# Changing an antibody Fv against a bacterial HTH IS408-type protein

The target is a bacterial protein containing an IS408-type helix-turn-helix domain.

Target sequence: MATKRIAMRQLREILRLRLHAKLSMRQIKDSLRLSLGAIQKAVSKAEELDLHWDTIEQLDNTQLAAKIYPQADSVKSSTKVLPDWVEVYQELQI

Starting Fv: VH: DVQLKQSGPGLVQPSQSLSITCTVSGFSLTSYSVHWVRQSPGKGLEWLGVILSDGTPNYNAAFISRLTISKDNSKSQVFFKMNSLQANDTGIYYCGRLSKNGAMDYWGQGTSVTVSS VL: DIQMTQTTSSLSASLGDRVTISCRASQDIYNFLNWYQQKPDGTVKLLIYYASQLQSGVPSRFSGSGSGTDYSLTISNLEQEDIATYFCQQSLRLSRTFGGGTKLEIK

In silico complex, binder last:
Amino acid sequence: MATKRIAMRQLREILRLRLHAKLSMRQIKDSLRLSLGAIQKAVSKAEELDLHWDTIEQLDNTQLAAKIYPQADSVKSSTKVLPDWVEVYQELQI
Amino acid sequence: DVQLKQSGPGLVQPSQSLSITCTVSGFSLTSYSVHWVRQSPGKGLEWLGVILSDGTPNYNAAFISRLTISKDNSKSQVFFKMNSLQANDTGIYYCGRLSKNGAMDYWGQGTSVTVSS
Amino acid sequence: DIQMTQTTSSLSASLGDRVTISCRASQDIYNFLNWYQQKPDGTVKLLIYYASQLQSGVPSRFSGSGSGTDYSLTISNLEQEDIATYFCQQSLRLSRTFGGGTKLEIK
Repeated sequence: MATKRIAMRQLREILRLRLHAKLSMRQIKDSLRLSLGAIQKAVSKAEELDLHWDTIEQLDNTQLAAKIYPQADSVKSSTKVLPDWVEVYQELQI
Repeated sequence: DVQLKQSGPGLVQPSQSLSITCTVSGFSLTSYSVHWVRQSPGKGLEWLGVILSDGTPNYNAAFISRLTISKDNSKSQVFFKMNSLQANDTGIYYCGRLSKNGAMDYWGQGTSVTVSS
Repeated sequence: DIQMTQTTSSLSASLGDRVTISCRASQDIYNFLNWYQQKPDGTVKLLIYYASQLQSGVPSRFSGSGSGTDYSLTISNLEQEDIATYFCQQSLRLSRTFGGGTKLEIK
């Protein structure tokens, strides 16, 4: 399955609906019209990390992306291992 | 008042098991996760694992084969069990609550564990 | 694994001094950095979370700063009760890692 690179606004809404509003995965999918895979990846990571909505509201987009979409290594040199959120954020800026 | 009180034996023979009970008050185990950390002379502070509010445990990969963390929400108790202790497992073992901001804001008093040879 | 380094293992200062304890991460941790105080009796207390946010009930003479890989804890106007070992911790990953600690002694 290809990595789903969603906008940070969509990521925040997924997490709000799951962690704040307490919706099920199916309810979130129906509400946002996103693939279940993208929703499940974000929600599963947030639950594993025990992220609370209060924390998420305080994070900027770089910090939230670093939590949800961690890189396997921390190489800062431009390589193809750059964090997905950086690439997605830059492509989706409007 | 948020408190975590630890109980369990302090002296353990090699290859035996360590059991620690962390009894919490002032908060619900259904609302906060409880993390486990140890401090040893050789490795300092090490994160060992967590029991999440929903009852899911997660473990440090180095300990997953011999560590079990569980809880009883109604008794406000978290249970830590580690098998096959060796001398380098000597240290102080702590339980702690994870705050809504992602840090351990309240810690138990610590359980000093000595593994005699 | 993210390694956390506190190069100063012990530090001596006088009452009323200002001290700074350094912590370095092996990679960017995006301000997911906590500071803890461990008293000689083994009790542990959260001081700073999120690199710079003061935990409720902690005296304002404690402050945190830094970003990226380099972080610091500053204690102004040292008091006798500040005798302790101070640990940094990254909380970017579920598997937390800690610095080696800096033991503070009062002259």

The site runs from target Glu47 to Pro70, a largely helical stretch with Asp50, His52 and Leu59 among its loop residues. Numbering is sequential along each chain. Every structure here, and every gain, loss or tie, is computed rather than measured. Each variant is compared with the baseline, the best design so far.

## Heavy-chain G102A; light-chain F32L + L94Y

Heavy-chain Gly102 grazes target Thr55. Light-chain Phe32 rests against target Leu59, Gln63 and Lys67, and Leu94 against target Glu48. The variant scores far below the baseline. It cannot be placed reliably on the target, so contacts offer no explanation.

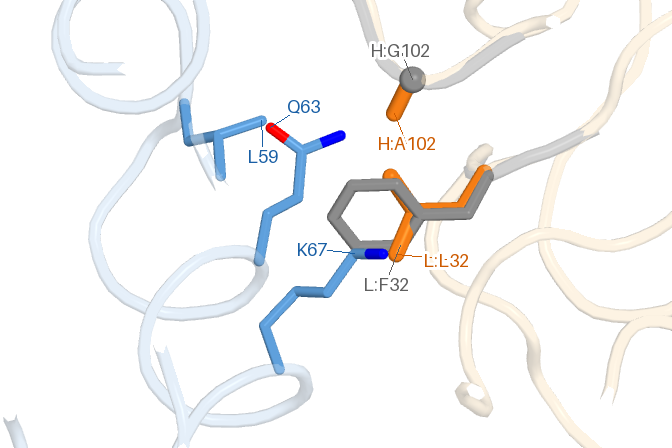
Light-chain F32L and heavy-chain G102A laid onto the earlier pose near target Leu59, Gln63 and Lys67, with old side chains gray, new ones orange and target residues blue. These views use one predicted model apiece and draw its polar contacts as dashes; the discussion ignores those that don't recur across predictions.

## Heavy-chain G102D; light-chain Y50F

Heavy-chain Gly102, in CDR-H3, only skims target Thr55, and light-chain Tyr50 skims target Gln58 and Leu59. Predicted affinity rises sharply, and this variant becomes the baseline. Asp102 forms a salt bridge with target Lys67, while Phe50 settles against target Gln58. Both charge pairing and closer packing may contribute.

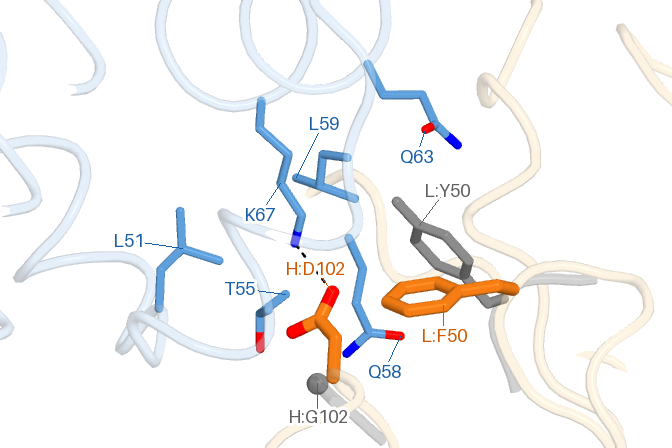
Light-chain Y50F and heavy-chain G102D near target Thr55, Gln58, Leu59 and Lys67.

## Heavy-chain S99L + K100Y; light-chain F50Y

Heavy-chain Ser99 brushes target His52, while Lys100 lies against that histidine and pairs with target Asp54. Light-chain Phe50 contacts target Gln58. The variant underperforms badly in silico. Leu99 finds no stable partner, Tyr100 lacks the salt bridge, and Tyr50 makes only glancing contact. Added bulk in CDR-H3 and looser packing at the light-chain ring are plausible causes.

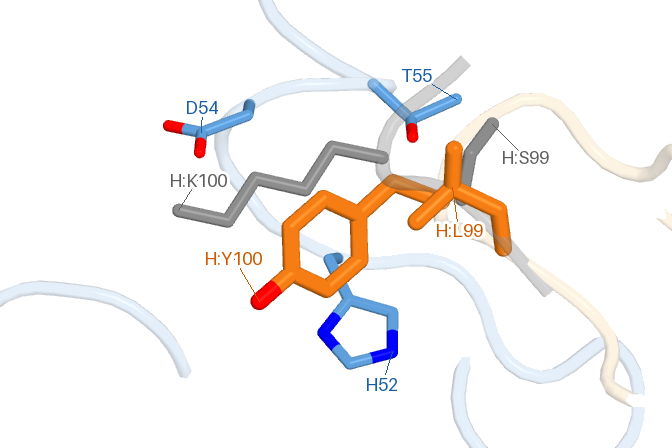
Heavy-chain K100Y and S99L near target His52, Asp54 and Thr55.

## Heavy-chain S99G; light-chain N31G + Q53R

Heavy-chain Ser99 brushes target His52, light-chain Asn31 brushes target Gln63, and light-chain Gln53 has no lasting contact. The changes are predicted to improve binding and are carried forward. Arg53 hydrogen-bonds to target Gln58, as does the heavy-chain Lys100 backbone, while heavy-chain Asn101 loses its bond there. Arginine's reach may help, and Gly99 may let the loop settle.

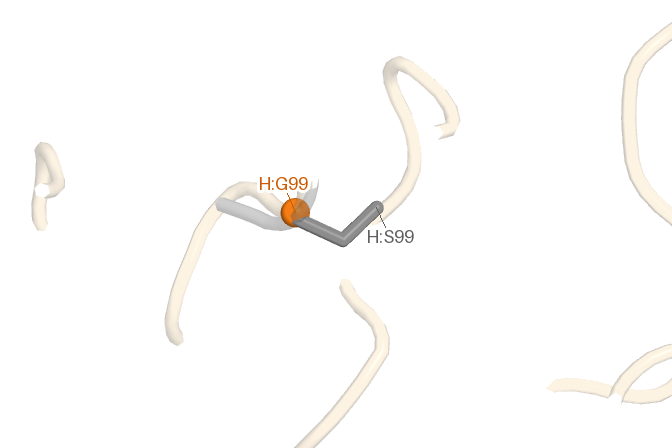
Close-up of heavy-chain S99G.

## Heavy-chain L52V; light-chain R53L

Heavy-chain Leu52 contacts target Glu48 and Asp50, and light-chain Arg53 hydrogen-bonds to target Gln58. The variant scores level with the baseline, which stays. The shorter Val52 reaches only Asp50, and Leu53 cannot form the side-chain bond. The lost contacts seem dispensable, or are offset by a new bond from the heavy-chain Ser33 backbone to target Asp50.

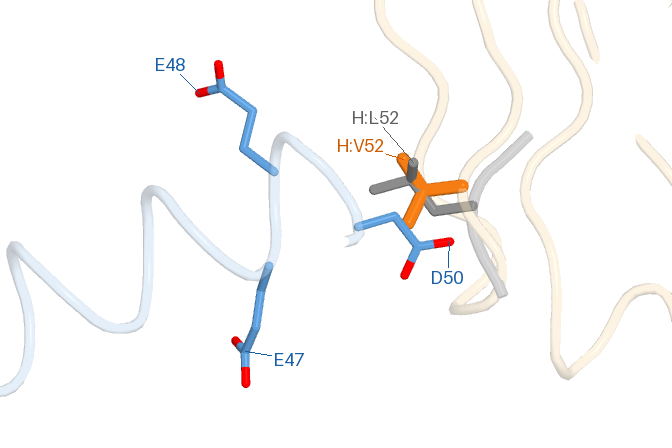
Heavy-chain L52V near target Glu47, Glu48 and Asp50.

## Heavy-chain S33E + K100F; light-chain F50Y

Heavy-chain Ser33 sits against target Asp50, and Lys100 pairs with target Asp54. Light-chain Phe50 covers target Gln58 and Leu59. Predicted affinity falls. Phe100 keeps the packing and backbone bonds but no salt bridge, and Tyr50 keeps both contacts. Glu33 brings a negative charge close to target Asp50, making repulsion a likely contributor.

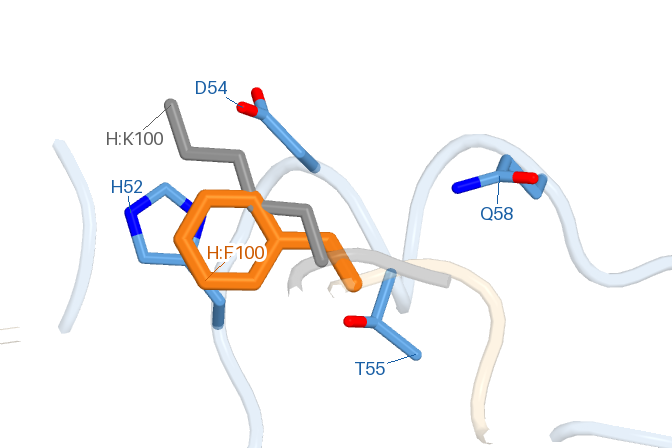
Heavy-chain K100F near target His52, Asp54, Thr55 and Gln58.

## Heavy-chain S33G + M104L; light-chain Y49F

Heavy-chain Ser33 contacts target Asp50, while Met104 has no regular partner on the target. Light-chain Tyr49, in the framework, grazes target Gln58. The variant outperforms the baseline in silico and replaces it. Gly33 scarcely meets target Asp50, but heavy-chain His35 now hydrogen-bonds to that aspartate and Leu98 packs against it, while heavy-chain Ser53 loses its bonds there. Removing the serine side chain may make room for this arrangement, although the other two changes could act indirectly.

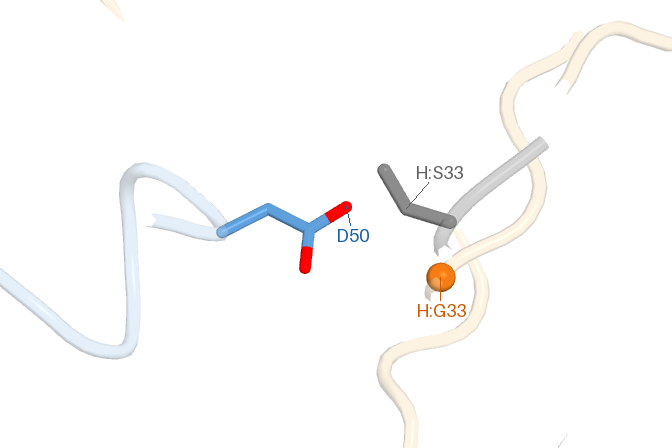
Heavy-chain S33G beside target Asp50.

## Heavy-chain G99V; light-chain G31L

Heavy-chain Gly99 skims target His52 and Thr55; light-chain Gly31 makes no consistent contact. These changes are predicted to impair binding severely. Neither new side chain engages the target, the pose shifts, and heavy-chain His35, Leu98 and Lys100 lose contacts with target Asp50 or His52. As with the earlier Leu99, a larger residue may distort CDR-H3.

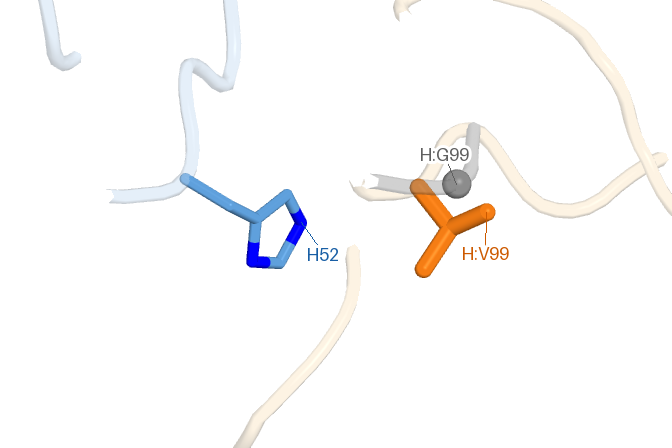
Heavy-chain G99V near target His52, with the old binder laid onto the new pose.

## Heavy-chain N101H; light-chain F50S

Heavy-chain Asn101 lightly touches target Thr55, and light-chain Phe50 covers target Gln58 and Leu59. The variant scores below the baseline. His101 remains peripheral, Ser50 loses hold of the target, and heavy-chain Lys100 gives up its salt bridge and its backbone bond to target Gln58. Serine is probably too small to replace the ring.

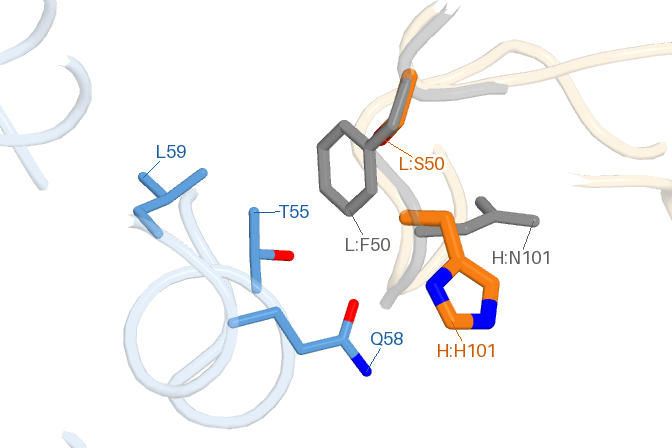
Light-chain F50S and heavy-chain N101H near target Thr55, Gln58 and Leu59.

## Heavy-chain K100D; light-chain F50Y + S91N

Heavy-chain Lys100 pairs with target Asp54 and bonds through its backbone to target Thr55 and Gln58. Light-chain Phe50 covers target Gln58 and Leu59, and the Ser91 backbone bonds to target Lys67. Predicted affinity falls steeply. Asn91 keeps its bond, but Tyr50 retains only Leu59. Asp100 hydrogen-bonds to target His52 yet loses the Asp54 and Gln58 contacts. A carboxylate probably suits this acidic neighborhood poorly.

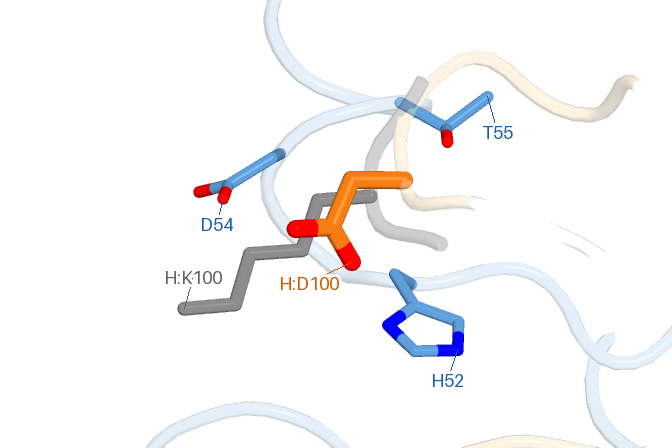
Heavy-chain K100D near target His52, Asp54 and Thr55.

## Heavy-chain Y32H + L52N; light-chain Y30H

Heavy-chain Tyr32 leans on target His52, and Leu52 on target Asp50. Light-chain Tyr30 contacts target Thr62, Gln63 and Ala66. Predicted affinity is essentially unchanged, so the baseline stands. Both histidines preserve most of the ring contacts, though target Thr62 is released, and Asn52 bonds to the backbone of target Glu47 and Glu48. Gains and losses seem to balance.

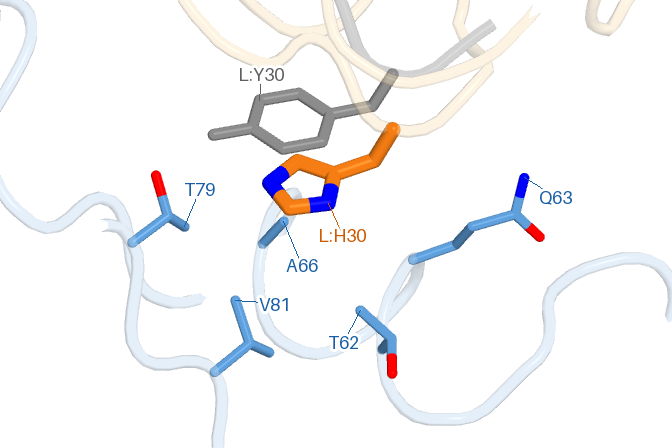
Light-chain Y30H near target Thr62, Gln63 and Ala66.

## Heavy-chain K100S; light-chain F49Y

Heavy-chain Lys100 contacts target His52 and Asp54 with its side chain, and light-chain Phe49 grazes target Gln58. The variant ties with the baseline in silico and is not adopted. Tyr49 behaves like the phenylalanine. Ser100 loses the packing and salt bridge but keeps the backbone bonds to target Thr55 and Gln58. The lysine's charge therefore appears optional, and its loss alone is unlikely to explain the earlier declines.

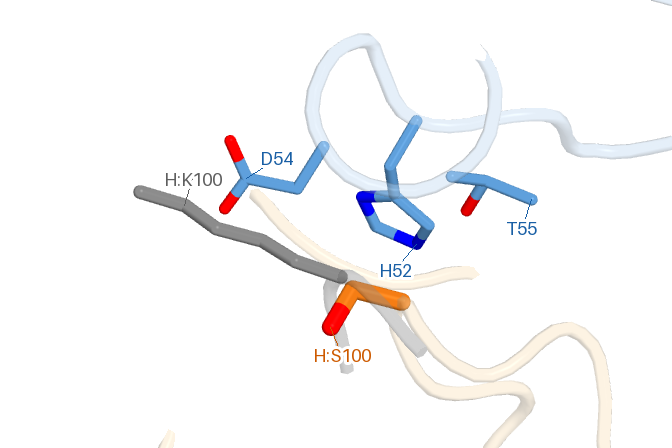
Heavy-chain K100S near target His52, Asp54 and Thr55.

## Heavy-chain Y32F + L98V; light-chain R93N

Heavy-chain Tyr32 and Leu98 both engage target His52, and Leu98 also contacts target Asp50. Light-chain Arg93 bonds to the target Ala66 backbone and lies against target Pro70. The variant scores about the same as the baseline, which is kept. Phe32 preserves its contact, whereas Val98 and Asn93 largely withdraw. New bonds from the backbone of heavy-chain Gly33 and Ser53 to target Asp50 may compensate.

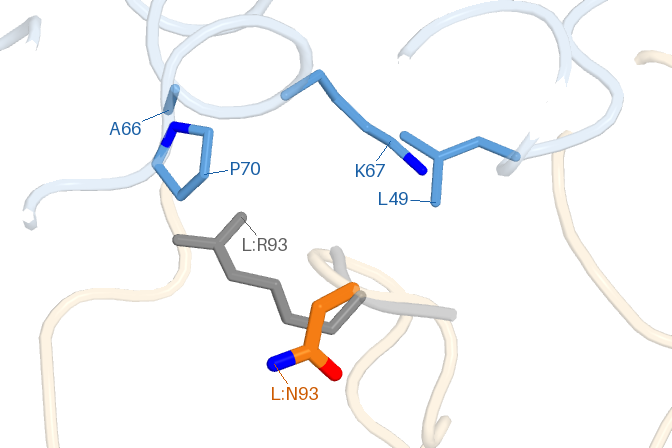
Light-chain R93N near target Leu49, Ala66, Lys67 and Pro70.

## Light-chain F32N + L94I

Light-chain Phe32 spans target Leu59, Gln63 and Lys67, and Leu94 contacts target Glu48. The pair is predicted to impair binding. Ile94 keeps its contact, but Asn32 only skims its three partners. A small polar amide probably cannot replace the ring's broad nonpolar face.

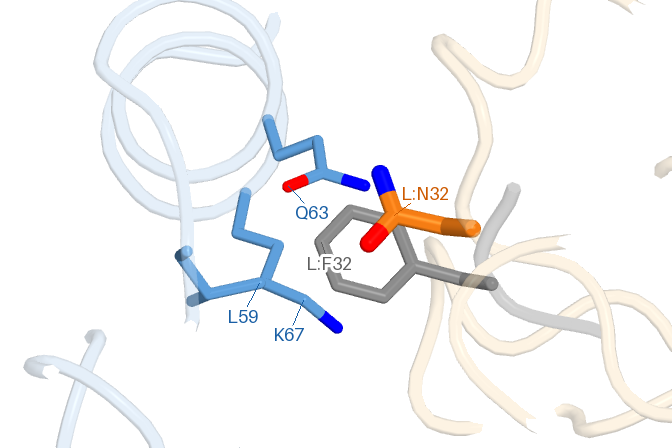
Light-chain F32N near target Leu59, Gln63 and Lys67.

## Heavy-chain V50I + K100G; light-chain F32A

Heavy-chain Val50 brushes target Asp50, and Lys100 engages target His52, Asp54, Thr55 and Gln58. Light-chain Phe32 spans target Leu59, Gln63 and Lys67. The variant scores far below the baseline. Ile50 and Ala32 make no lasting target contact, and Gly100 holds only Thr55. Losing the ring is a likely cause, and glycine may also loosen CDR-H3.

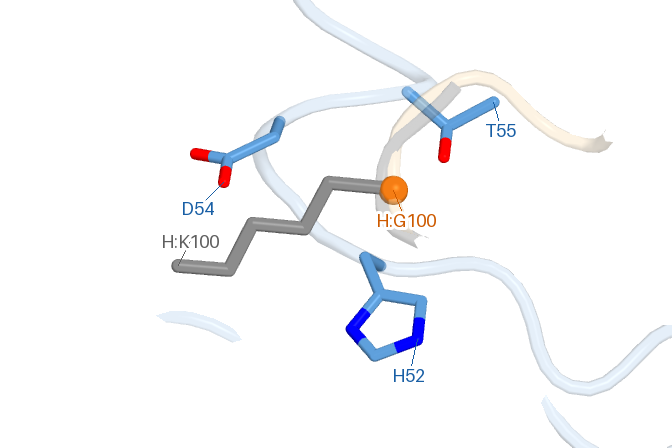
Heavy-chain K100G near target His52, Asp54 and Thr55.

## The resulting design

The best design carries heavy-chain S33G + S99G + G102D + M104L and light-chain N31G + Y49F + Y50F + Q53R. It scores far above the starting Fv, with a confidently predicted interface.

Final Fv: VH: DVQLKQSGPGLVQPSQSLSITCTVSGFSLTSYGVHWVRQSPGKGLEWLGVILSDGTPNYNAAFISRLTISKDNSKSQVFFKMNSLQANDTGIYYCGRLGKNDALDYWGQGTSVTVSS VL: DIQMTQTTSSLSASLGDRVTISCRASQDIYGFLNWYQQKPDGTVKLLIFFASRLQSGVPSRFSGSGSGTDYSLTISNLEQEDIATYFCQQSLRLSRTFGGGTKLEIK

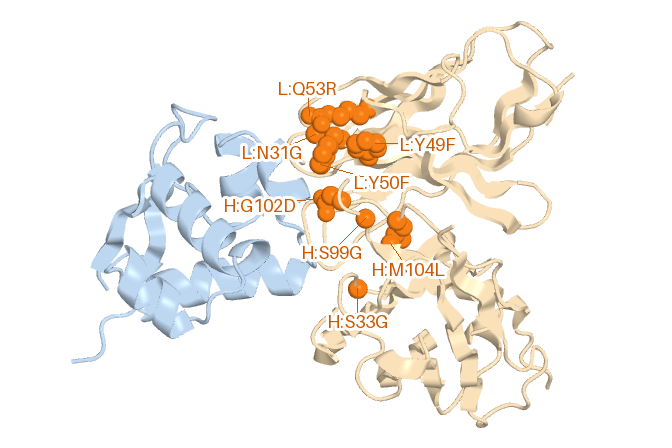
The final complex, with the target pale blue, the binder pale orange and side chains that differ from the start as orange spheres.

## What the target wants from a binder

Because the changes came in groups, individual preferences are inferences. The predictions favor phenylalanine at light-chain positions 32 and 50, on either side of target Leu59; every variant replacing either one scores lower. They also favor aspartate at heavy-chain 102, opposite target Lys67.

Glycine is favored at heavy-chain 33 and 99, apparently leaving room around target Asp50 and His52. At heavy-chain 100, lysine and serine both serve, with backbone bonds to target Thr55 and Gln58, while variants with aromatics, aspartate or glycine there do worse. Heavy-chain 32 and 52 and light-chain 30, 53 and 93 appear more tolerant.

The predictions argue against acidic side chains facing target Asp50 or Asp54, bulk at heavy-chain 99, and shrinking either of the two key light-chain rings.